The target is the disease resistance protein RPM1 from Vigna, or possibly one domain of it. Its site is a surface of strands and adjoining loops that mixes aromatic and positively charged side chains. The binder is a nanobody, numbered sequentially rather than by an antibody scheme.

Target sequence: MDSLKGALGGNPCLRSLWIGKMDAECFPNEGLLPLSLTSLAISHCRNLKELDYKGLHQLSSLKTLSLCLCSNLQCLPEEGLPKSVSYLEIGECPLLKERCQKEGGKDWKKIAHIVTVKIW

Starting nanobody: QVQLVESGGGLVQAGGSLRLSCAASRSNSRVLIMGWYRQAPGKQRELVADIDYEGSADYADSVKGRFTIARDNAKNTAYLQMNSLKPEDTAVYYCNAFLYVFGFRLLWGQGTQVTVSS

Predicted starting complex, target first:
Amino acid sequence: MDSLKGALGGNPCLRSLWIGKMDAECFPNEGLLPLSLTSLAISHCRNLKELDYKGLHQLSSLKTLSLCLCSNLQCLPEEGLPKSVSYLEIGECPLLKERCQKEGGKDWKKIAHIVTVKIW
Amino acid sequence: QVQLVESGGGLVQAGGSLRLSCAASRSNSRVLIMGWYRQAPGKQRELVADIDYEGSADYADSVKGRFTIARDNAKNTAYLQMNSLKPEDTAVYYCNAFLYVFGFRLLWGQGTQVTVSS
Repeated sequence: MDSLKGALGGNPCLRSLWIGKMDAECFPNEGLLPLSLTSLAISHCRNLKELDYKGLHQLSSLKTLSLCLCSNLQCLPEEGLPKSVSYLEIGECPLLKERCQKEGGKDWKKIAHIVTVKIW
Repeated sequence: QVQLVESGGGLVQAGGSLRLSCAASRSNSRVLIMGWYRQAPGKQRELVADIDYEGSADYADSVKGRFTIARDNAKNTAYLQMNSLKPEDTAVYYCNAFLYVFGFRLLWGQGTQVTVSS
């Protein structure tokens, strides 16, 4: 967890970030991710249970959010996702896939406005 | 189009060893994670081991200490060394490669039978 702060903070021009195989239950911490980010991909984070809105909400340039093989990720933040997000991909995340179904999914309202949503 | 070329497998006595390999051919994109899953008859597919391009590996508890995964990034090839094999390791082993090319791409090999006799 702490190993990411120094690396991320050292590149203020970073636009695209992939986080793989992270061993945290909640991500990202407030202030961890660079504000310049336009694309965030999180995969193979098998212990990740939730996304932390406090770490996401200031990412006003974030266009693309991709989540894959996060088998314990239970739901999207209660507050939703940054309004700038226009592409959302959720792959092989069974709990989140159920929550995001158009018919009856409790998180559908949080993503219904997003231009492109791919769930698989 | 990226193709996974698998080799290895076969029949071995309990206590024996096998080495699986998997190459991601024709990829100009970095292969982020490579690994193996296995599926025994009547069971769900389960992770055996995976490894990212920096060398960070995860193992199922059932294989820790017996299996070792490694990769050669120049060849986009992963290797699974399986030592001290047990009958319960009998399964079809599927190579897996994870890429980011216009979104996530999760590729599976055709599968390789590993049979461990007592």

Initially, binder L32, I33 and F104 surround target W18, while binder D50, D52 and D58 gather at target K21. All structures and binding effects here are computed predictions, not measurements. Each mutant edits the reference, meaning the best nanobody so far.

## Mutant 1

Would Y to M at position 53, with A to I at position 57, bind less well than the starting design?

Prediction: No, it should bind better, and it becomes the reference. In CDR2, position 53 gives up a faint contact with target W18, while 57 now grazes target K21. The benefit may be indirect: binder D58 gains a salt bridge to target R46, and binder N96 a hydrogen bond to target H44.

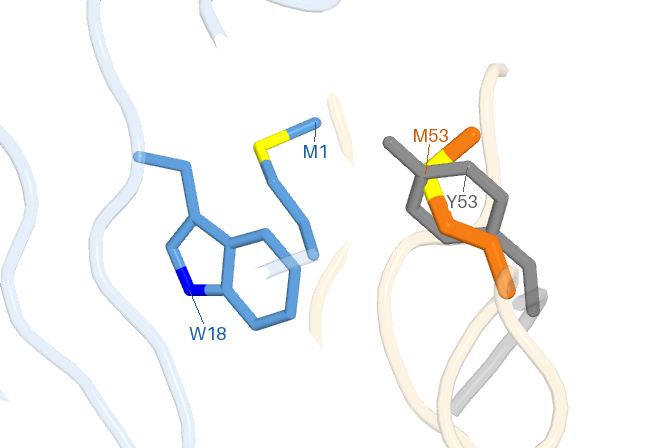
Y to M at position 53, with the old side chain gray, the new orange, and target M1 and W18 blue. Each close-up shows one of several predicted models, with close polar atoms joined by dashes; a bond that most other predictions lack is treated as absent in the text.

## Mutant 2

How should L to A at position 32, with D to E at position 50, rank?

Prediction: Below the reference. Binder A32 still meets target W18, and E50 keeps the salt bridges to target K21 and R46, but the new bonds from binder D58 and N96 disappear. The longer acid may disturb its neighbours, or alanine may bury too little surface.

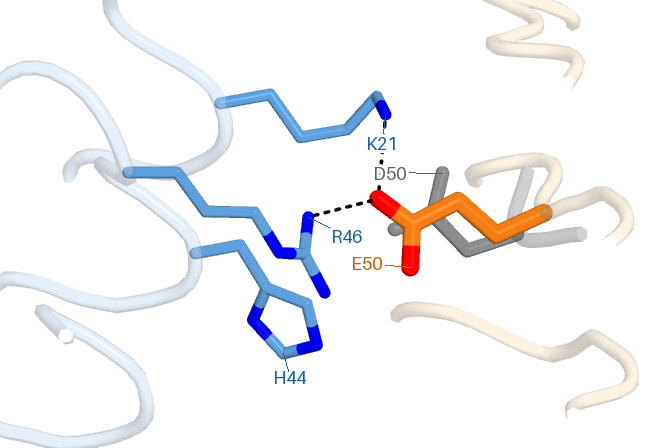
D to E at position 50, near target K21, H44 and R46.

## Mutant 3

Is I to P at position 33 something I'd regret ordering?

Prediction: Probably; modelled binding gets far worse. Binder I33, in CDR1, nestles among target W18, K21 and H44. With proline, no reliable complex emerges, perhaps because its ring constrains the backbone and fills that space poorly.

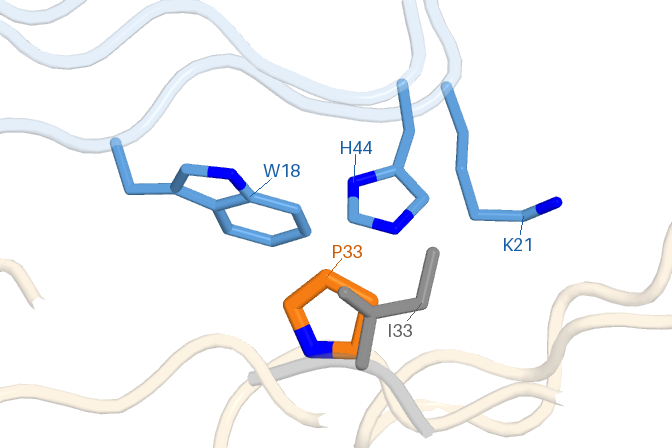
I to P at position 33, near target W18, K21 and H44.

## Mutant 4

Would L to G at position 32, with S to V at position 56, weaken binding?

Prediction: Yes, weaker binding is expected. Valine meets target K21 more fully than serine does, but glycine loses leucine's contact with target W18. Uncovering that ring plausibly outweighs the gain.

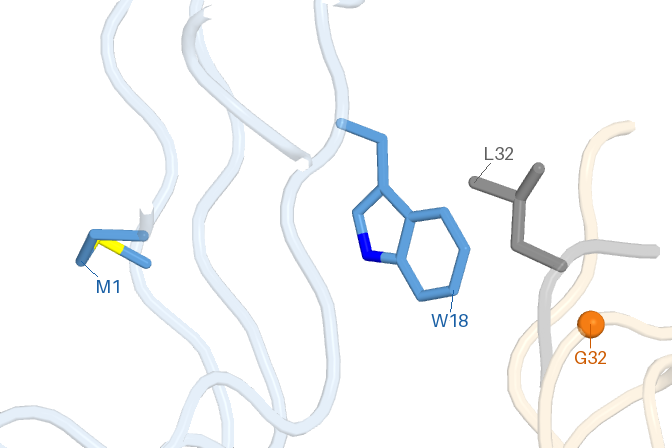
L to G at position 32, near target M1 and W18.

## Mutant 5

Where does R to N at position 30, with I to V at position 33, rank?

Prediction: About level with the reference, which stays. Position 30 lets go of target L8. Valine loses target K21 but retains W18 and H44, suggesting that a smaller branched hydrophobe can serve at 33.

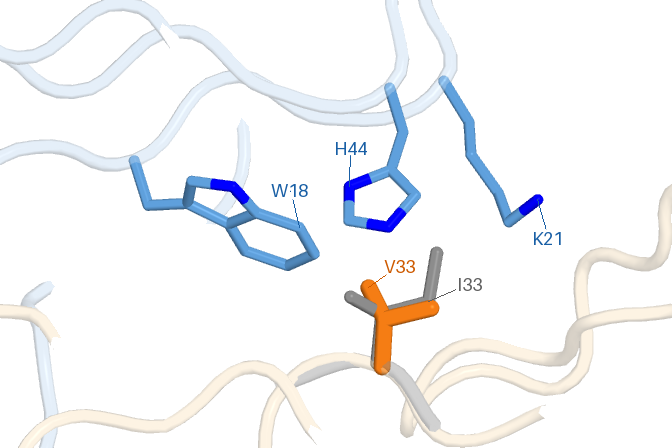
I to V at position 33, near target W18, K21 and H44.

## Mutant 6

Would I regret ordering L to F at position 32?

Prediction: No, computed binding improves, and the edit is carried forward. Phenylalanine keeps leucine's contact with target W18 and also reaches target M1. Although a few contacts elsewhere lapse, a broad aromatic ring probably suits the tryptophan better.

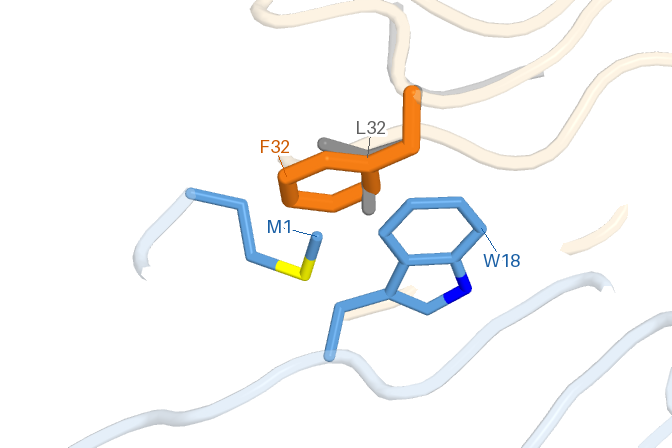
L to F at position 32, beside target M1 and W18.

## Mutant 7

Would the mutant with D to W at position 50 bind less well?

Prediction: Yes, it is expected to bind far less well. Aspartate pairs with target K21 and R46, whereas the mutant cannot be placed with confidence. Tryptophan removes the complementary charge and probably crowds this polar patch.

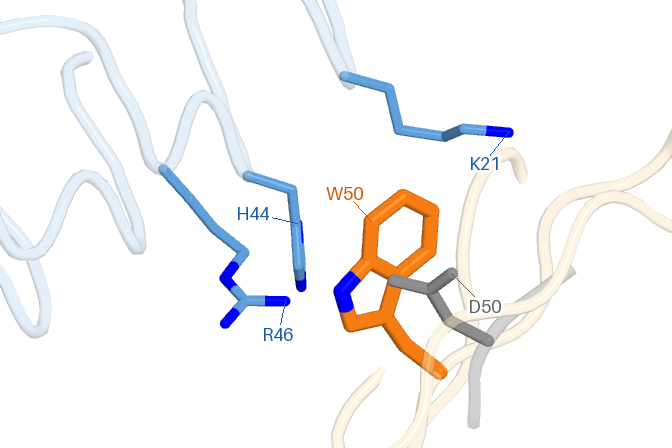
D to W at position 50, beside target K21, H44 and R46.

## Mutant 8

How does I to N at position 33, with D to V at position 58, compare?

Prediction: Far below the reference, with no dependable bound arrangement. One edit puts a polar group where isoleucine meets target W18; the other removes an acid paired with target K21 and R46. Either could be responsible.

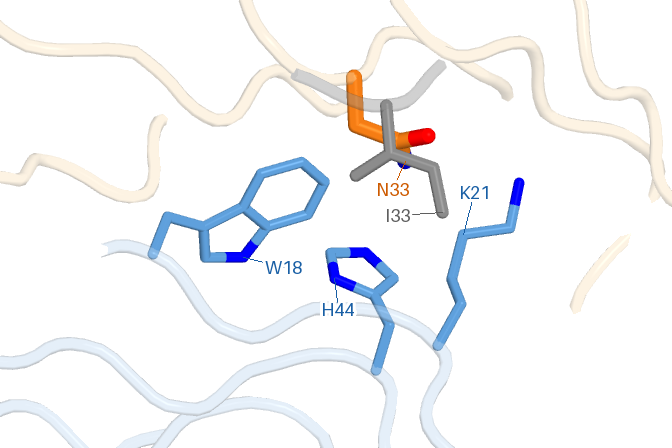
I to N at position 33, beside target W18, K21 and H44.

## Mutant 9

Is E to G at position 54 an order I'd regret?

Prediction: Not really; modelled binding is essentially unchanged. Neither residue holds a lasting contact with the target here, which may explain the indifference. The reference keeps E54.

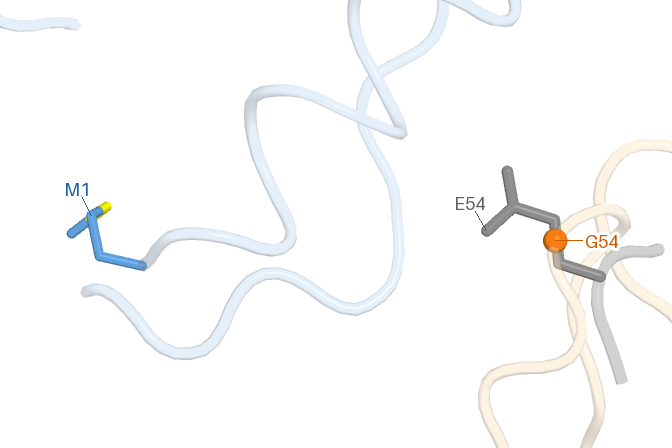
E to G at position 54, with target M1.

## Mutant 10

Would N to W at position 96, with L to Y at position 106, weaken binding?

Prediction: Yes, a large loss is expected. In CDR3, position 96 trades its hydrogen bond to target H44 for a glancing contact, and 106 leaves target L69 and E92 for E89. The nanobody shifts, possibly to accommodate the bulk, and its I33 parts from target K21 and H44.

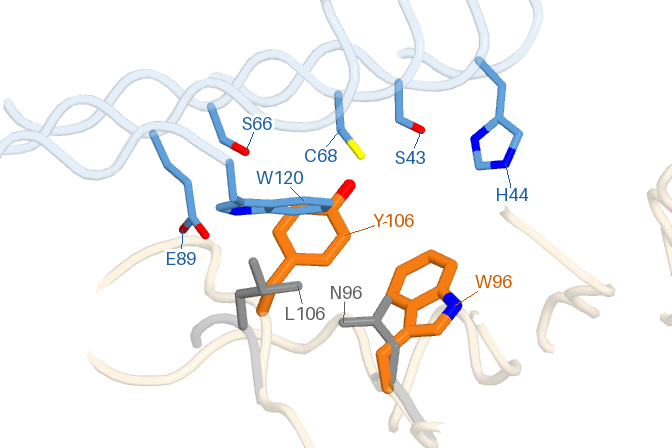
N to W at position 96 and L to Y at position 106, near target H44, E89 and W120, with the old binder overlaid on the new pose.

## Mutant 11

How should F to V at position 32, D to E at position 50 and F to Y at position 98 rank together?

Prediction: Far below the reference. Valine keeps target W18 but loses M1, while tyrosine exchanges target A41 for H44. Glutamate preserves its salt bridges, yet binder D58 and N96 lose their bonds to target R46 and H44, respectively. This echoes mutant 2, casting suspicion on the longer acid without isolating it.

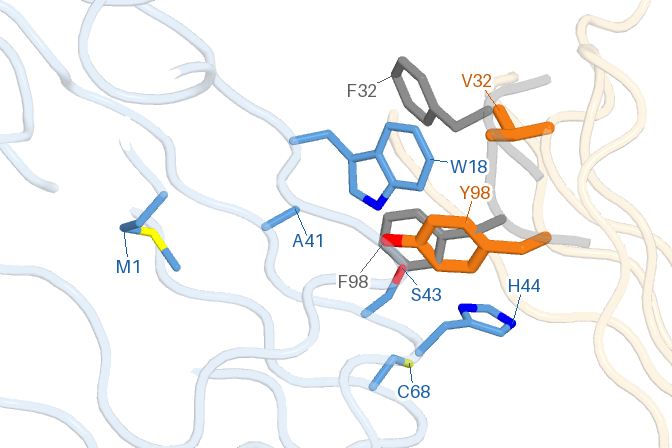
F to Y at position 98 and F to V at position 32, near target M1, W18, A41 and H44.

## Mutant 12

Would I regret ordering I to V at position 33 with S to K at position 56?

Prediction: Not really; computed binding is about the same, and neither edit is kept. Valine retains isoleucine's partners. Where serine only brushes target K21, lysine hydrogen-bonds to its backbone and forms a salt bridge with target D23. These added bonds leave the level result unexplained.

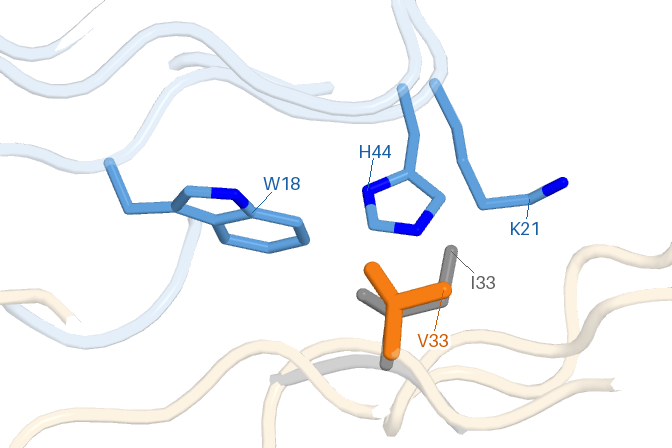
I to V at position 33, beside target W18, K21 and H44.

## Mutant 13

Would I to V at position 33, with D to S at position 52, bind less well?

Prediction: Yes, modelled binding weakens, although both positions keep their partners. Since valine appears in two level mutants, the likelier cause is the loss of negative charge beside target K21.

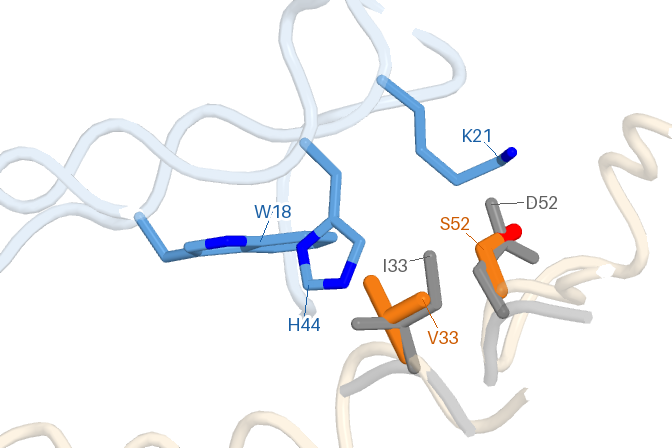
I to V at position 33 and D to S at position 52, near target W18, K21 and H44.

## Mutant 14

Where do R to I at position 30, M to I at position 53 and S to K at position 56 rank together?

Prediction: Above the reference, so all three are carried forward. Positions 30 and 53 shed marginal contacts with target M1, and lysine again engages target D23 and the K21 backbone. Those bonds may help, but mutant 12 has them without improving, so lysine cannot take sole credit.

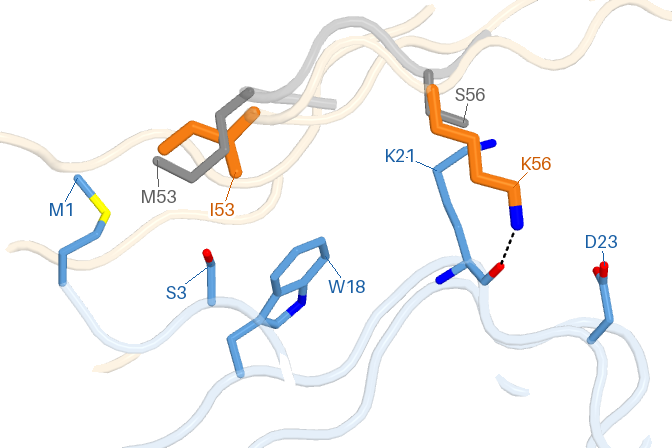
S to K at position 56 and M to I at position 53, near target M1, K21 and D23.

## Mutant 15

Would I regret combining F to N at position 32, I to V at position 33 and E to G at position 54?

Prediction: Probably; expected binding falls sharply. Positions 32 and 33 keep their partners, but polar asparagine is presumably a poor cover for target W18. Glycine loses a contact with target L4 that glutamate makes in this reference, and binder W108 loses its hydrogen bond to target E92.

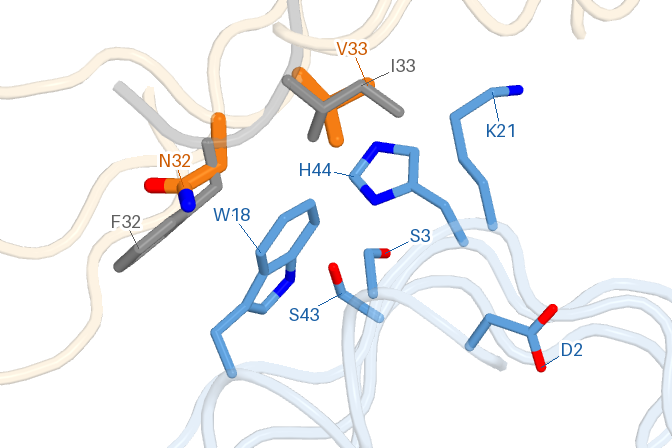
I to V at position 33 and F to N at position 32, near target W18, K21 and H44.

## Mutant 16

Would I to K at position 33 weaken binding?

Prediction: Yes, computed binding is far worse, and no trustworthy complex forms. Replacing isoleucine would put a positive charge beside target K21, in a spot that probably needs a hydrophobe.

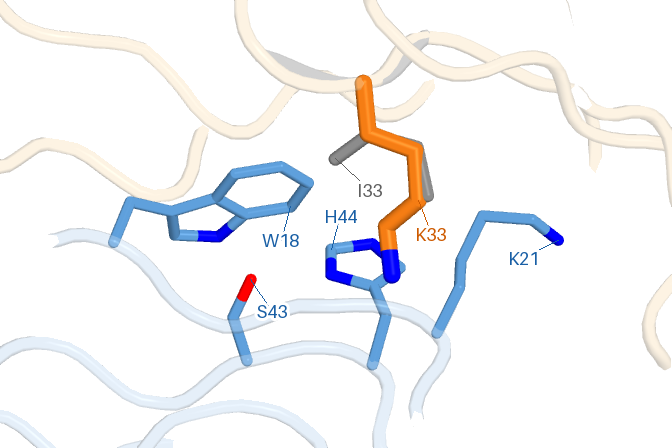
I to K at position 33, overlaid on the earlier design's pose, near target W18, K21 and H44.

## What the target favors

The best design is mutant 14, predicted to bind far better than the start. It carries I30, F32, I53, K56 and I57.

Final nanobody: QVQLVESGGGLVQAGGSLRLSCAASRSNSIVFIMGWYRQAPGKQRELVADIDIEGKIDYADSVKGRFTIARDNAKNTAYLQMNSLKPEDTAVYYCNAFLYVFGFRLLWGQGTQVTVSS

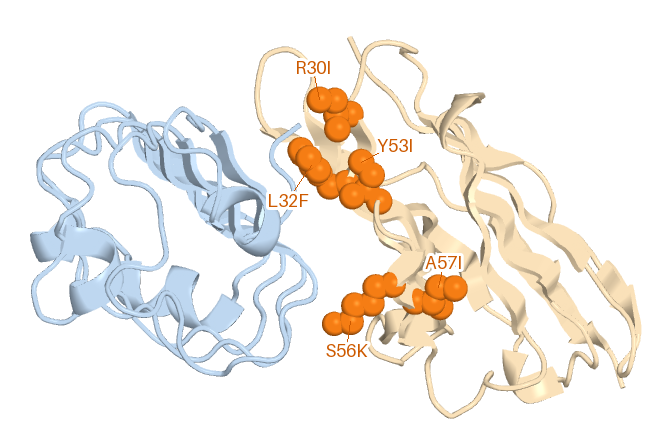
The final complex, with the target pale blue, the binder pale orange and side chains that differ from the start as orange spheres.

The predictions favor hydrophobic cover for target W18: phenylalanine at binder position 32 and isoleucine, or perhaps valine, at 33, alongside binder F98 and F104. Around target K21 they favor aspartates at binder positions 50, 52 and 58, with lysine at 56 possibly helping through target D23. Binder N96 hydrogen-bonds to target H44, while binder L106 and framework residues R45 and W108 meet the area around target E92.

They argue against proline or lysine at binder position 33 and tryptophan at 50. Less certainly, because the edits come in combinations, they disfavor small or polar residues at 32, asparagine at 33, lengthening the acid at 50, removing those at 52 or 58, and enlarging 96 and 106 together.